# A nanobody against a Clostridium DUF7210 domain-containing protein

The target was a DUF7210 domain-containing protein from Clostridium: MASKKDIEMVKVKALKNIKYNTTIVNADDEFEINKVDEEELVKNNLVKVLEVIITQEEEKTNTEESK

The starting nanobody, numbered sequentially along its chain: QVQLQESGGGLVQAGGSLRLSCAASGGTSSIDDMAWFRQAPGKAREFAAGIVVENGAADYEDSVKGRFTISRDNAKNTMYLQMNSLKPEDTAVYYCAANIPRPAINVGSEDNYDYWGKGTQVTVSS

Predicted starting complex, target first:
Amino acid sequence: MASKKDIEMVKVKALKNIKYNTTIVNADDEFEINKVDEEELVKNNLVKVLEVIITQEEEKTNTEESK
Amino acid sequence: QVQLQESGGGLVQAGGSLRLSCAASGGTSSIDDMAWFRQAPGKAREFAAGIVVENGAADYEDSVKGRFTISRDNAKNTMYLQMNSLKPEDTAVYYCAANIPRPAINVGSEDNYDYWGKGTQVTVSS
Repeated sequence: MASKKDIEMVKVKALKNIKYNTTIVNADDEFEINKVDEEELVKNNLVKVLEVIITQEEEKTNTEESK
Repeated sequence: QVQLQESGGGLVQAGGSLRLSCAASGGTSSIDDMAWFRQAPGKAREFAAGIVVENGAADYEDSVKGRFTISRDNAKNTMYLQMNSLKPEDTAVYYCAANIPRPAINVGSEDNYDYWGKGTQVTVSS
């Protein structure tokens, strides 16, 4: 497998009932968005940033969770 | 250019039911979300129900939850609003709305919808 680029996520709180991608999120619920969407969603008063989740390295196979 | 046409409005007694339809035409493959808004006389237009075209996820305004059901027939590009247990307070012009793809929208804000129908009157008498 080729190495994957790190995924940068932002934990946010919905300020309104919103649709993010195909998911409906109720006002006051906390959820994660891709960092690339942060500026637009904050500018449009859809979310409030709670914390930046920097770097999740993800190399997974179908059996990775066995322990 | 997407065009929306509502139908199914009318006069009904309290406790009755109506089913509204909204047919979409023209460029409909680019519609991401659809919704019903309603405007009672002298009041601001308010969200009633919305639906995500791709997966059918729905959201409802609290005062209609449990009484109204939004659905969509993707093959017909038609959205429906089944309104049961109607109350005089449900009297309003009901508008169909739709938008083009965005990363996110405020589901309940009319500013987030690009296309609007002409509206259909629903009148609930006691």

Every structure and binding effect here was computed, and none was measured.

1. We begin with N106D, in the binder's CDR3, where the asparagine rested against target K16. As a result of this replacement, predicted affinity increased, and the variant became the current lead. The aspartate kept the same contact. No salt bridge appeared, but a negative charge near a lysine was plausibly favorable.

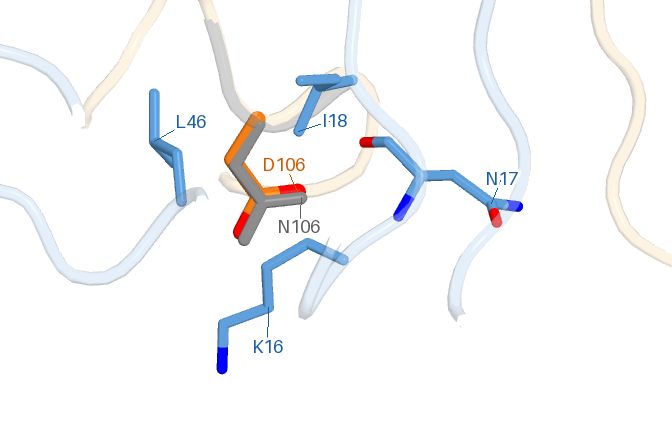
N106D with target K16, N17, I18 and L46; in the close-ups, old side chains are gray, new ones orange and target residues blue. Each close-up shows one of several predicted models, with close polar atoms joined by dashes; some don't hold up in repeat predictions, and the text doesn't count them.

2. Next came D32T/D106Y. In CDR1, D32 formed a salt bridge with target K19, while D106 touched target K16. This variant seemed, in the model, to bind less strongly than the current lead, and it could not be placed reliably. Both replacements removed a negative charge near a lysine, but their effects could not be separated here.

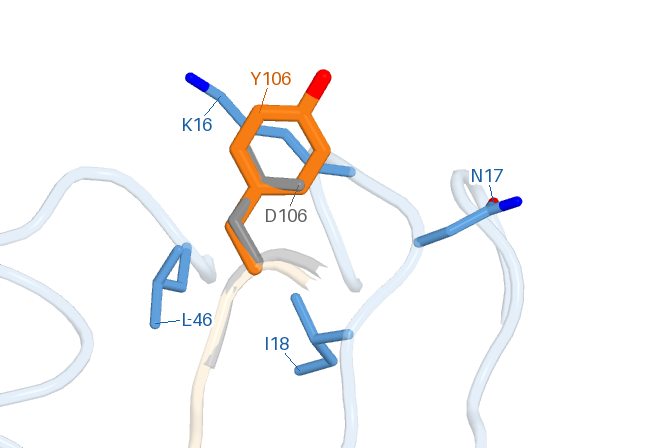
D106Y with target K16, N17, I18 and L46.

3. N55H changed a CDR2 asparagine that hydrogen-bonded to the backbone of target T22. Computed against the current lead, the outcome was negative for binding. The binding mode became uncertain. Histidine can form hydrogen bonds too, but its bulkier ring may not have offered the same geometry.

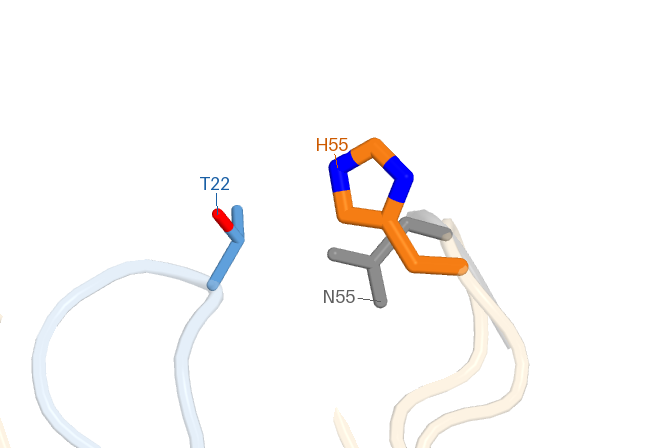
N55H with target T22.

4. This step made D106Y alone, replacing the aspartate beside target K16. Predicted affinity decreased as a result, again without a dependable model of the complex. So the tyrosine was enough to do harm without D32T, perhaps through lost charge, added bulk or both.

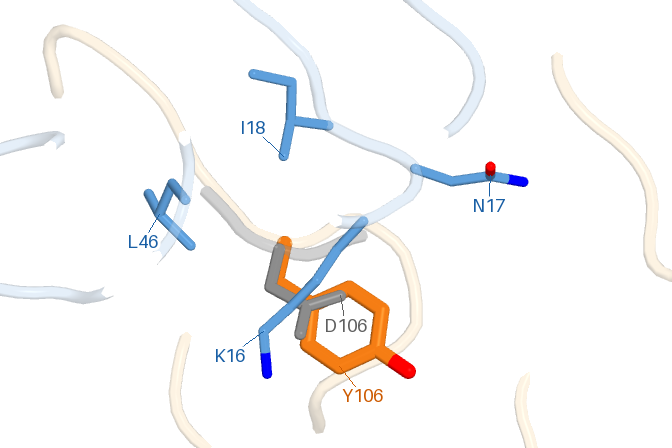
D106Y with target K16, N17, I18 and L46.

5. Back in CDR2, D59S replaced an aspartate lying against target I24. It seemed from the prediction that this variant bound more strongly than the current lead, and it was carried forward. Serine still touched I24. A small, neutral side chain probably suited that hydrophobic neighbor better than a charged one.

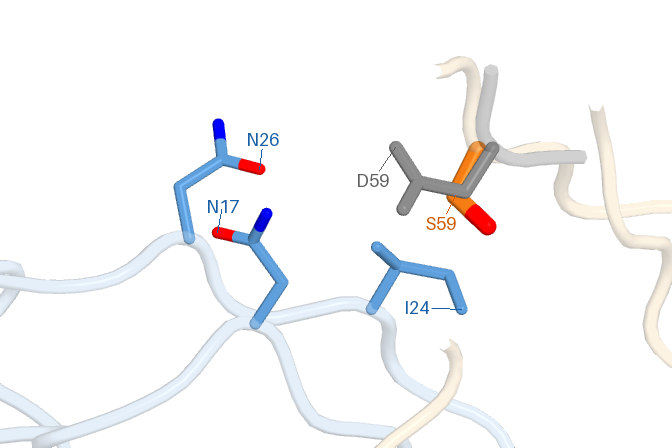
D59S with target N17, I24 and N26.

6. V52T/D106S changed the CDR2 valine nestled against target K19, T22 and I24, along with the aspartate at target K16. The computed outcome was strongly negative for binding relative to the current lead, and the pose was unresolved. Threonine put a hydroxyl in place of a methyl group, and serine removed a charge. Either could have been responsible.

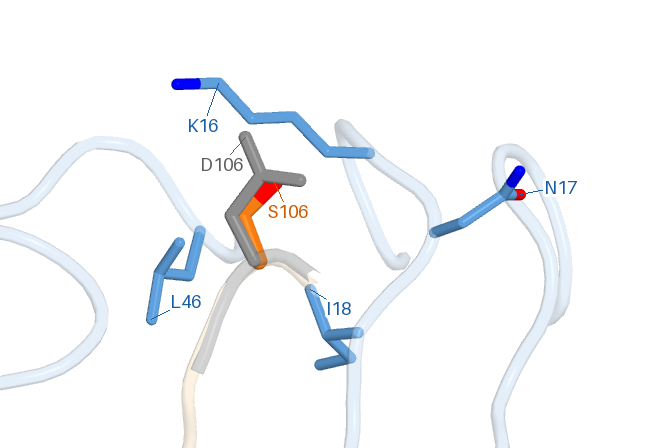
D106S with target K16, N17, I18 and L46.

7. P103F/I105V/D106E lay entirely in CDR3. P103 touched target E40 and made a backbone-to-backbone hydrogen bond with target N21. I105 both leaned on target K19 and paired with its backbone, and D106 met target K16. With these replacements, predicted affinity fell sharply. No trustworthy pose emerged to show which one mattered, although keeping the charge at 106 was evidently not sufficient.

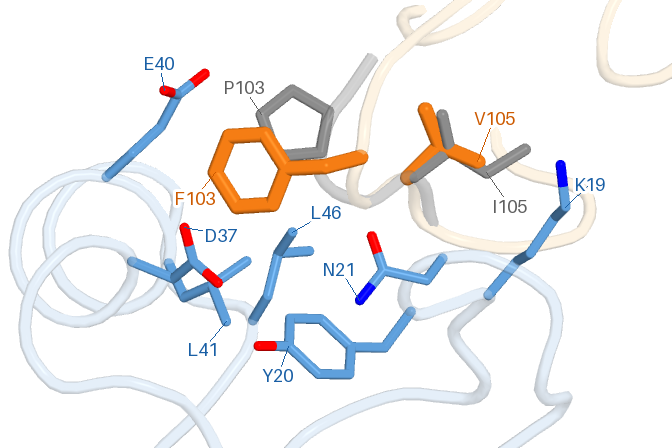
P103F/I105V with target K19, Y20, N21, D37, E40, L41 and L46.

8. V52A trimmed the valine that met target K19, T22 and I24. The variant appeared in the calculation to bind far less strongly than the current lead, with no well-defined placement. Alanine was probably too small to fill the space among those side chains.

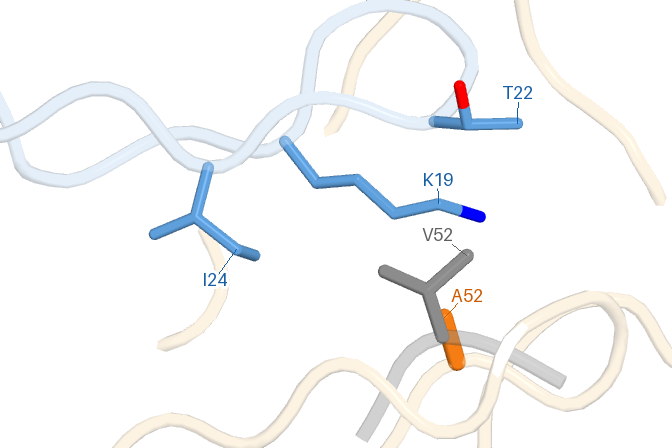
V52A with target K19, T22 and I24.

9. V107S changed a CDR3 valine that sat against target N17, I18 and K19 and hydrogen-bonded, backbone to backbone, with N17. Set against the current lead, the computed effect on binding was strongly negative, and the complex could not be modelled with confidence. Serine has the same backbone groups, so the likely loss was the valine's snug nonpolar fit.

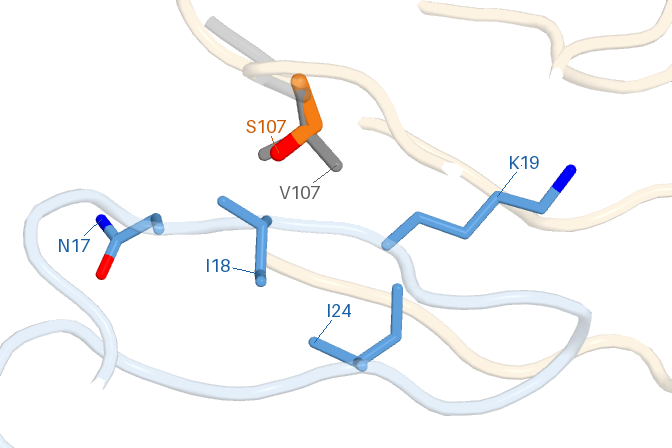
V107S with target N17, I18, K19 and I24.

10. Then came P103F by itself, at the proline that touched target E40 and bonded to the backbone of target N21. Predicted affinity held roughly steady, and the current lead stayed. Phenylalanine kept both interactions and also reached target Y20, D37 and L41. There was room for a ring, then, but the wider contact brought no clear gain. Nor could P103F alone account for step 7.

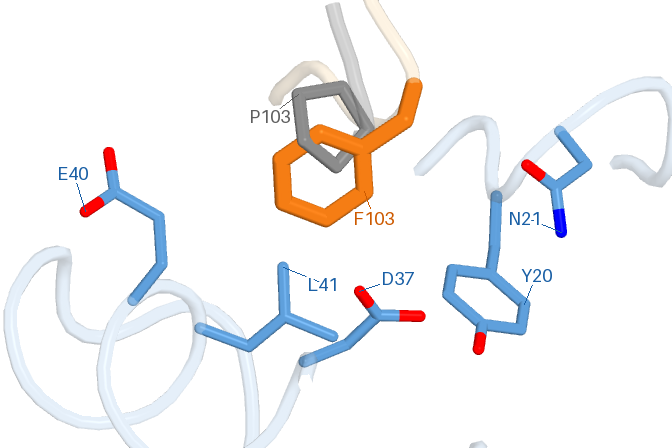
P103F with target Y20, N21, D37, E40 and L41.

11. P103L/I105K/D106Q revisited the binder residues facing target N21 and E40, K19, and K16, respectively. This variant was predicted to bind much less strongly than the current lead, and its placement was unreliable. Adding a positive charge beside K19 while removing a negative one beside K16 may have been unfavorable, though no single replacement could be blamed.

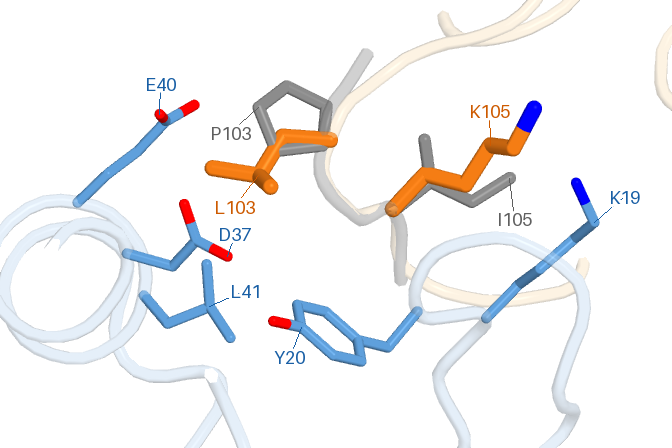
P103L/I105K with target K19, Y20, D37, E40 and L41.

12. V52L lengthened the side chain lying against target K19, T22 and I24. Compared with the current lead, the computed outcome was a large loss for binding. Leucine kept those contacts and added target T23, and binder R102 gained a backbone hydrogen bond to K19. But binder D33 lost its contact and salt bridge with K19, and binder P103 left target E40. Together with V52A, this suggested a closely fitted site where a larger residue disturbed its neighbors.

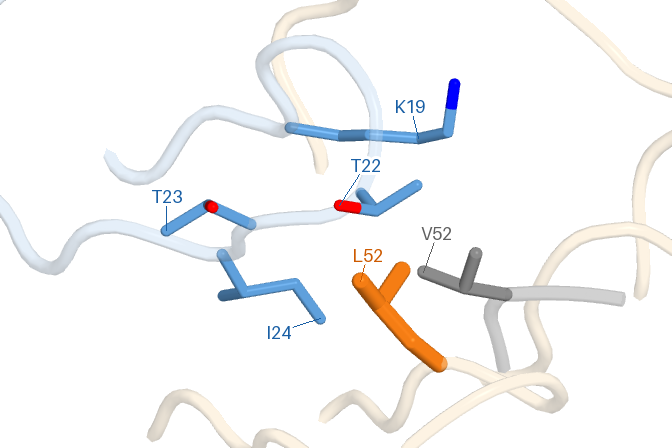
V52L with target K19, T22, T23 and I24.

13. P103I/I105Y replaced the proline at target N21 and E40 and the isoleucine at target K19. As a result, predicted affinity rose, and this became the current lead. Both backbone hydrogen bonds survived. I103 now touched target Y20 and D37 instead of E40, while Y105 lay against K19. An aromatic ring can sit well along a lysine's carbon chain, and isoleucine may have suited Y20, but the credit belonged to the pair.

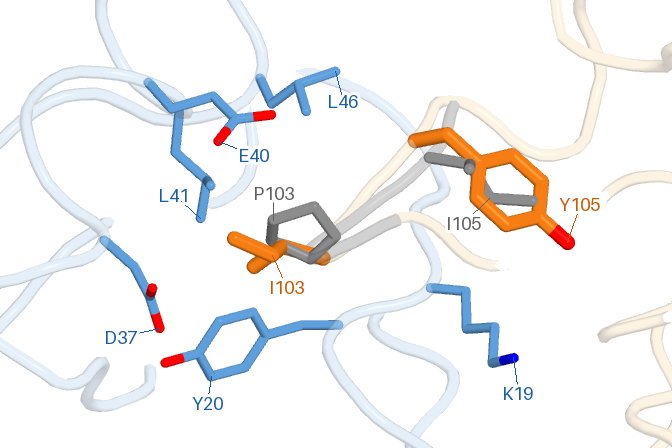
P103I/I105Y with target K19, Y20, D37, E40, L41 and L46.

14. R102K changed a CDR3 arginine that had no persistent contact with the target. In the model, the variant seemed to bind less strongly than the current lead. Lysine made no lasting contact either, so the contacts did not explain the loss.

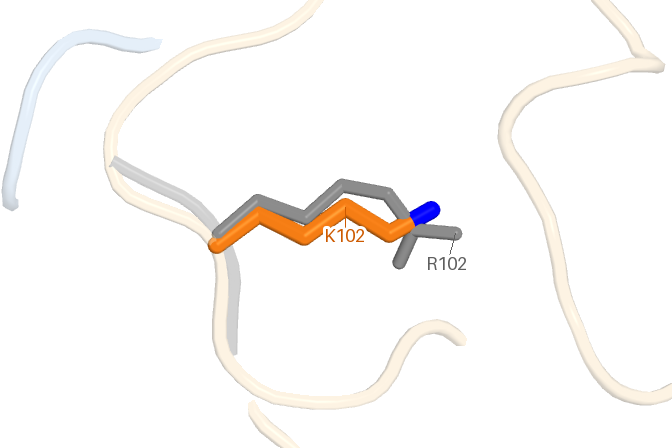
R102K, with no target residue near enough to be drawn.

15. V107F enlarged the valine at target N17, I18 and K19. Computed against the current lead, the outcome was heavily negative for binding. Phenylalanine kept the backbone bond to N17 and the contacts with I18 and K19, but its packing shifted from N17 to target I24. With serine also unfavorable, this site apparently needed the right size as well as nonpolar character.

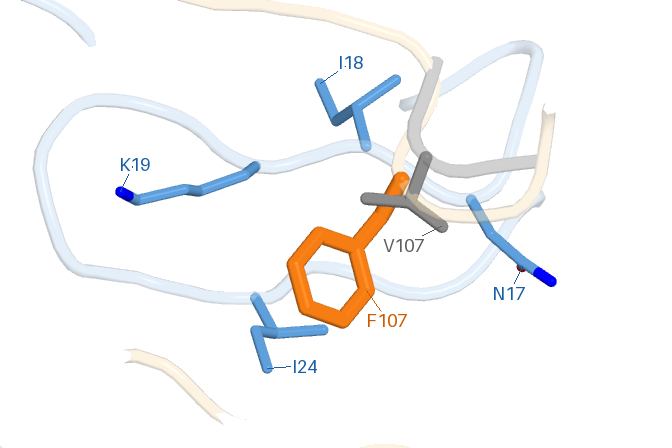
V107F with target N17, I18, K19 and I24.

16. D33W/V52I changed the CDR1 aspartate that touched and salt-bridged target K19, and the valine then contacting target K19 and I24. Predicted affinity stayed about level, and neither replacement was kept. W33 covered K19 and I24 without the salt bridge, while I52 faced target T22 and T23. Binder E54 lost T22, and binder V107 traded target I18 for I24. New nonpolar contact may have offset the losses.

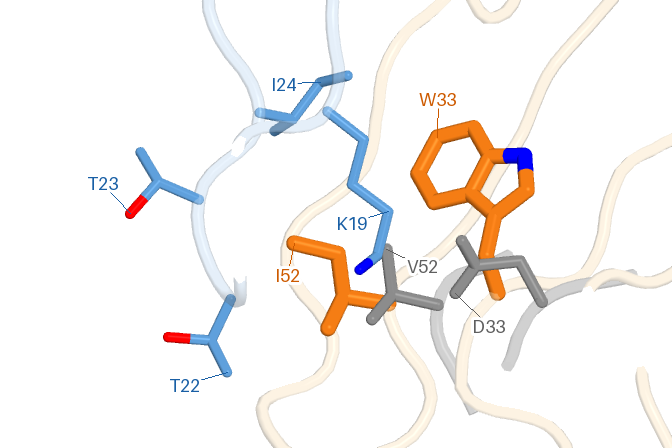
D33W/V52I with target K19, T22, T23 and I24.

17. A57G/R102K/N112S combined a change at a CDR2 alanine that only grazed target I24 with two at CDR3 residues lacking stable target contacts. The variant was predicted to bind more strongly than the current lead, and it was adopted. G57 and S112 had no consistent contacts, and K102 just brushed target K19, which hardly explained the gain. Since R102K alone had been unfavorable, the benefit presumably came from the other replacements or from the combination.

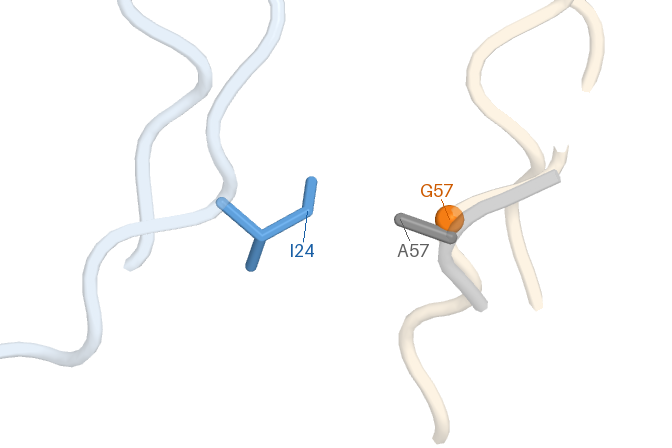
A57G with target I24.

That last variant was the best overall. It carried A57G/D59S/R102K/P103I/I105Y/N106D/N112S, had a confidently modelled interface, and was predicted to bind far better than the starting nanobody.

Its sequence was: QVQLQESGGGLVQAGGSLRLSCAASGGTSSIDDMAWFRQAPGKAREFAAGIVVENGGASYEDSVKGRFTISRDNAKNTMYLQMNSLKPEDTAVYYCAANIPKIAYDVGSEDSYDYWGKGTQVTVSS

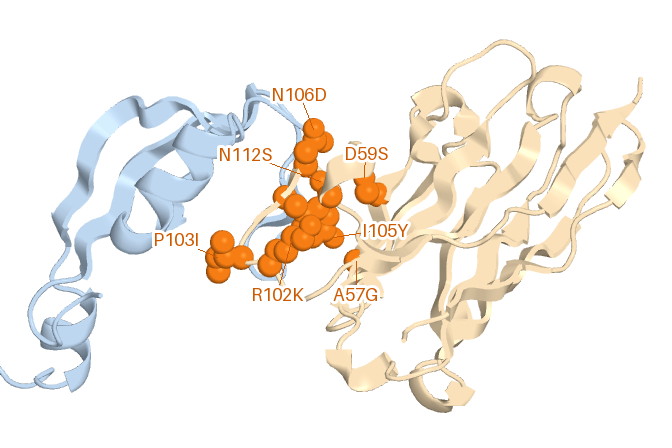
The whole final complex, with the target in pale blue, the binder in pale orange and side chains that differ from the start as orange spheres.

So what did this target want? The predictions favored a CDR3 running along the target's edge, with the backbones of binder residues 103, 105 and 107 bonded to target N21, K19 and N17. Position 103 accepted nonpolar side chains of different sizes, and the best design paired I103 against target Y20 with Y105 against target K19. Binder A104 stayed against target Y20 and L41, though it was never varied.

Around the target's lysines, the predictions favored acidic residues: binder D106 beside K16, and D32 and D33 bridging to K19, although neither of those two was tested alone. In CDR2, they preferred a small, neutral S59 beside target I24, and N55 for its bond to the backbone of target T22.

Above all, they favored valine at binder positions 52 and 107, on the patch around target K19. The things to avoid were shrinking either valine, using leucine at 52 or phenylalanine at 107, and putting tyrosine at 106 or histidine at 55. Touching more of the target did not by itself improve predicted binding.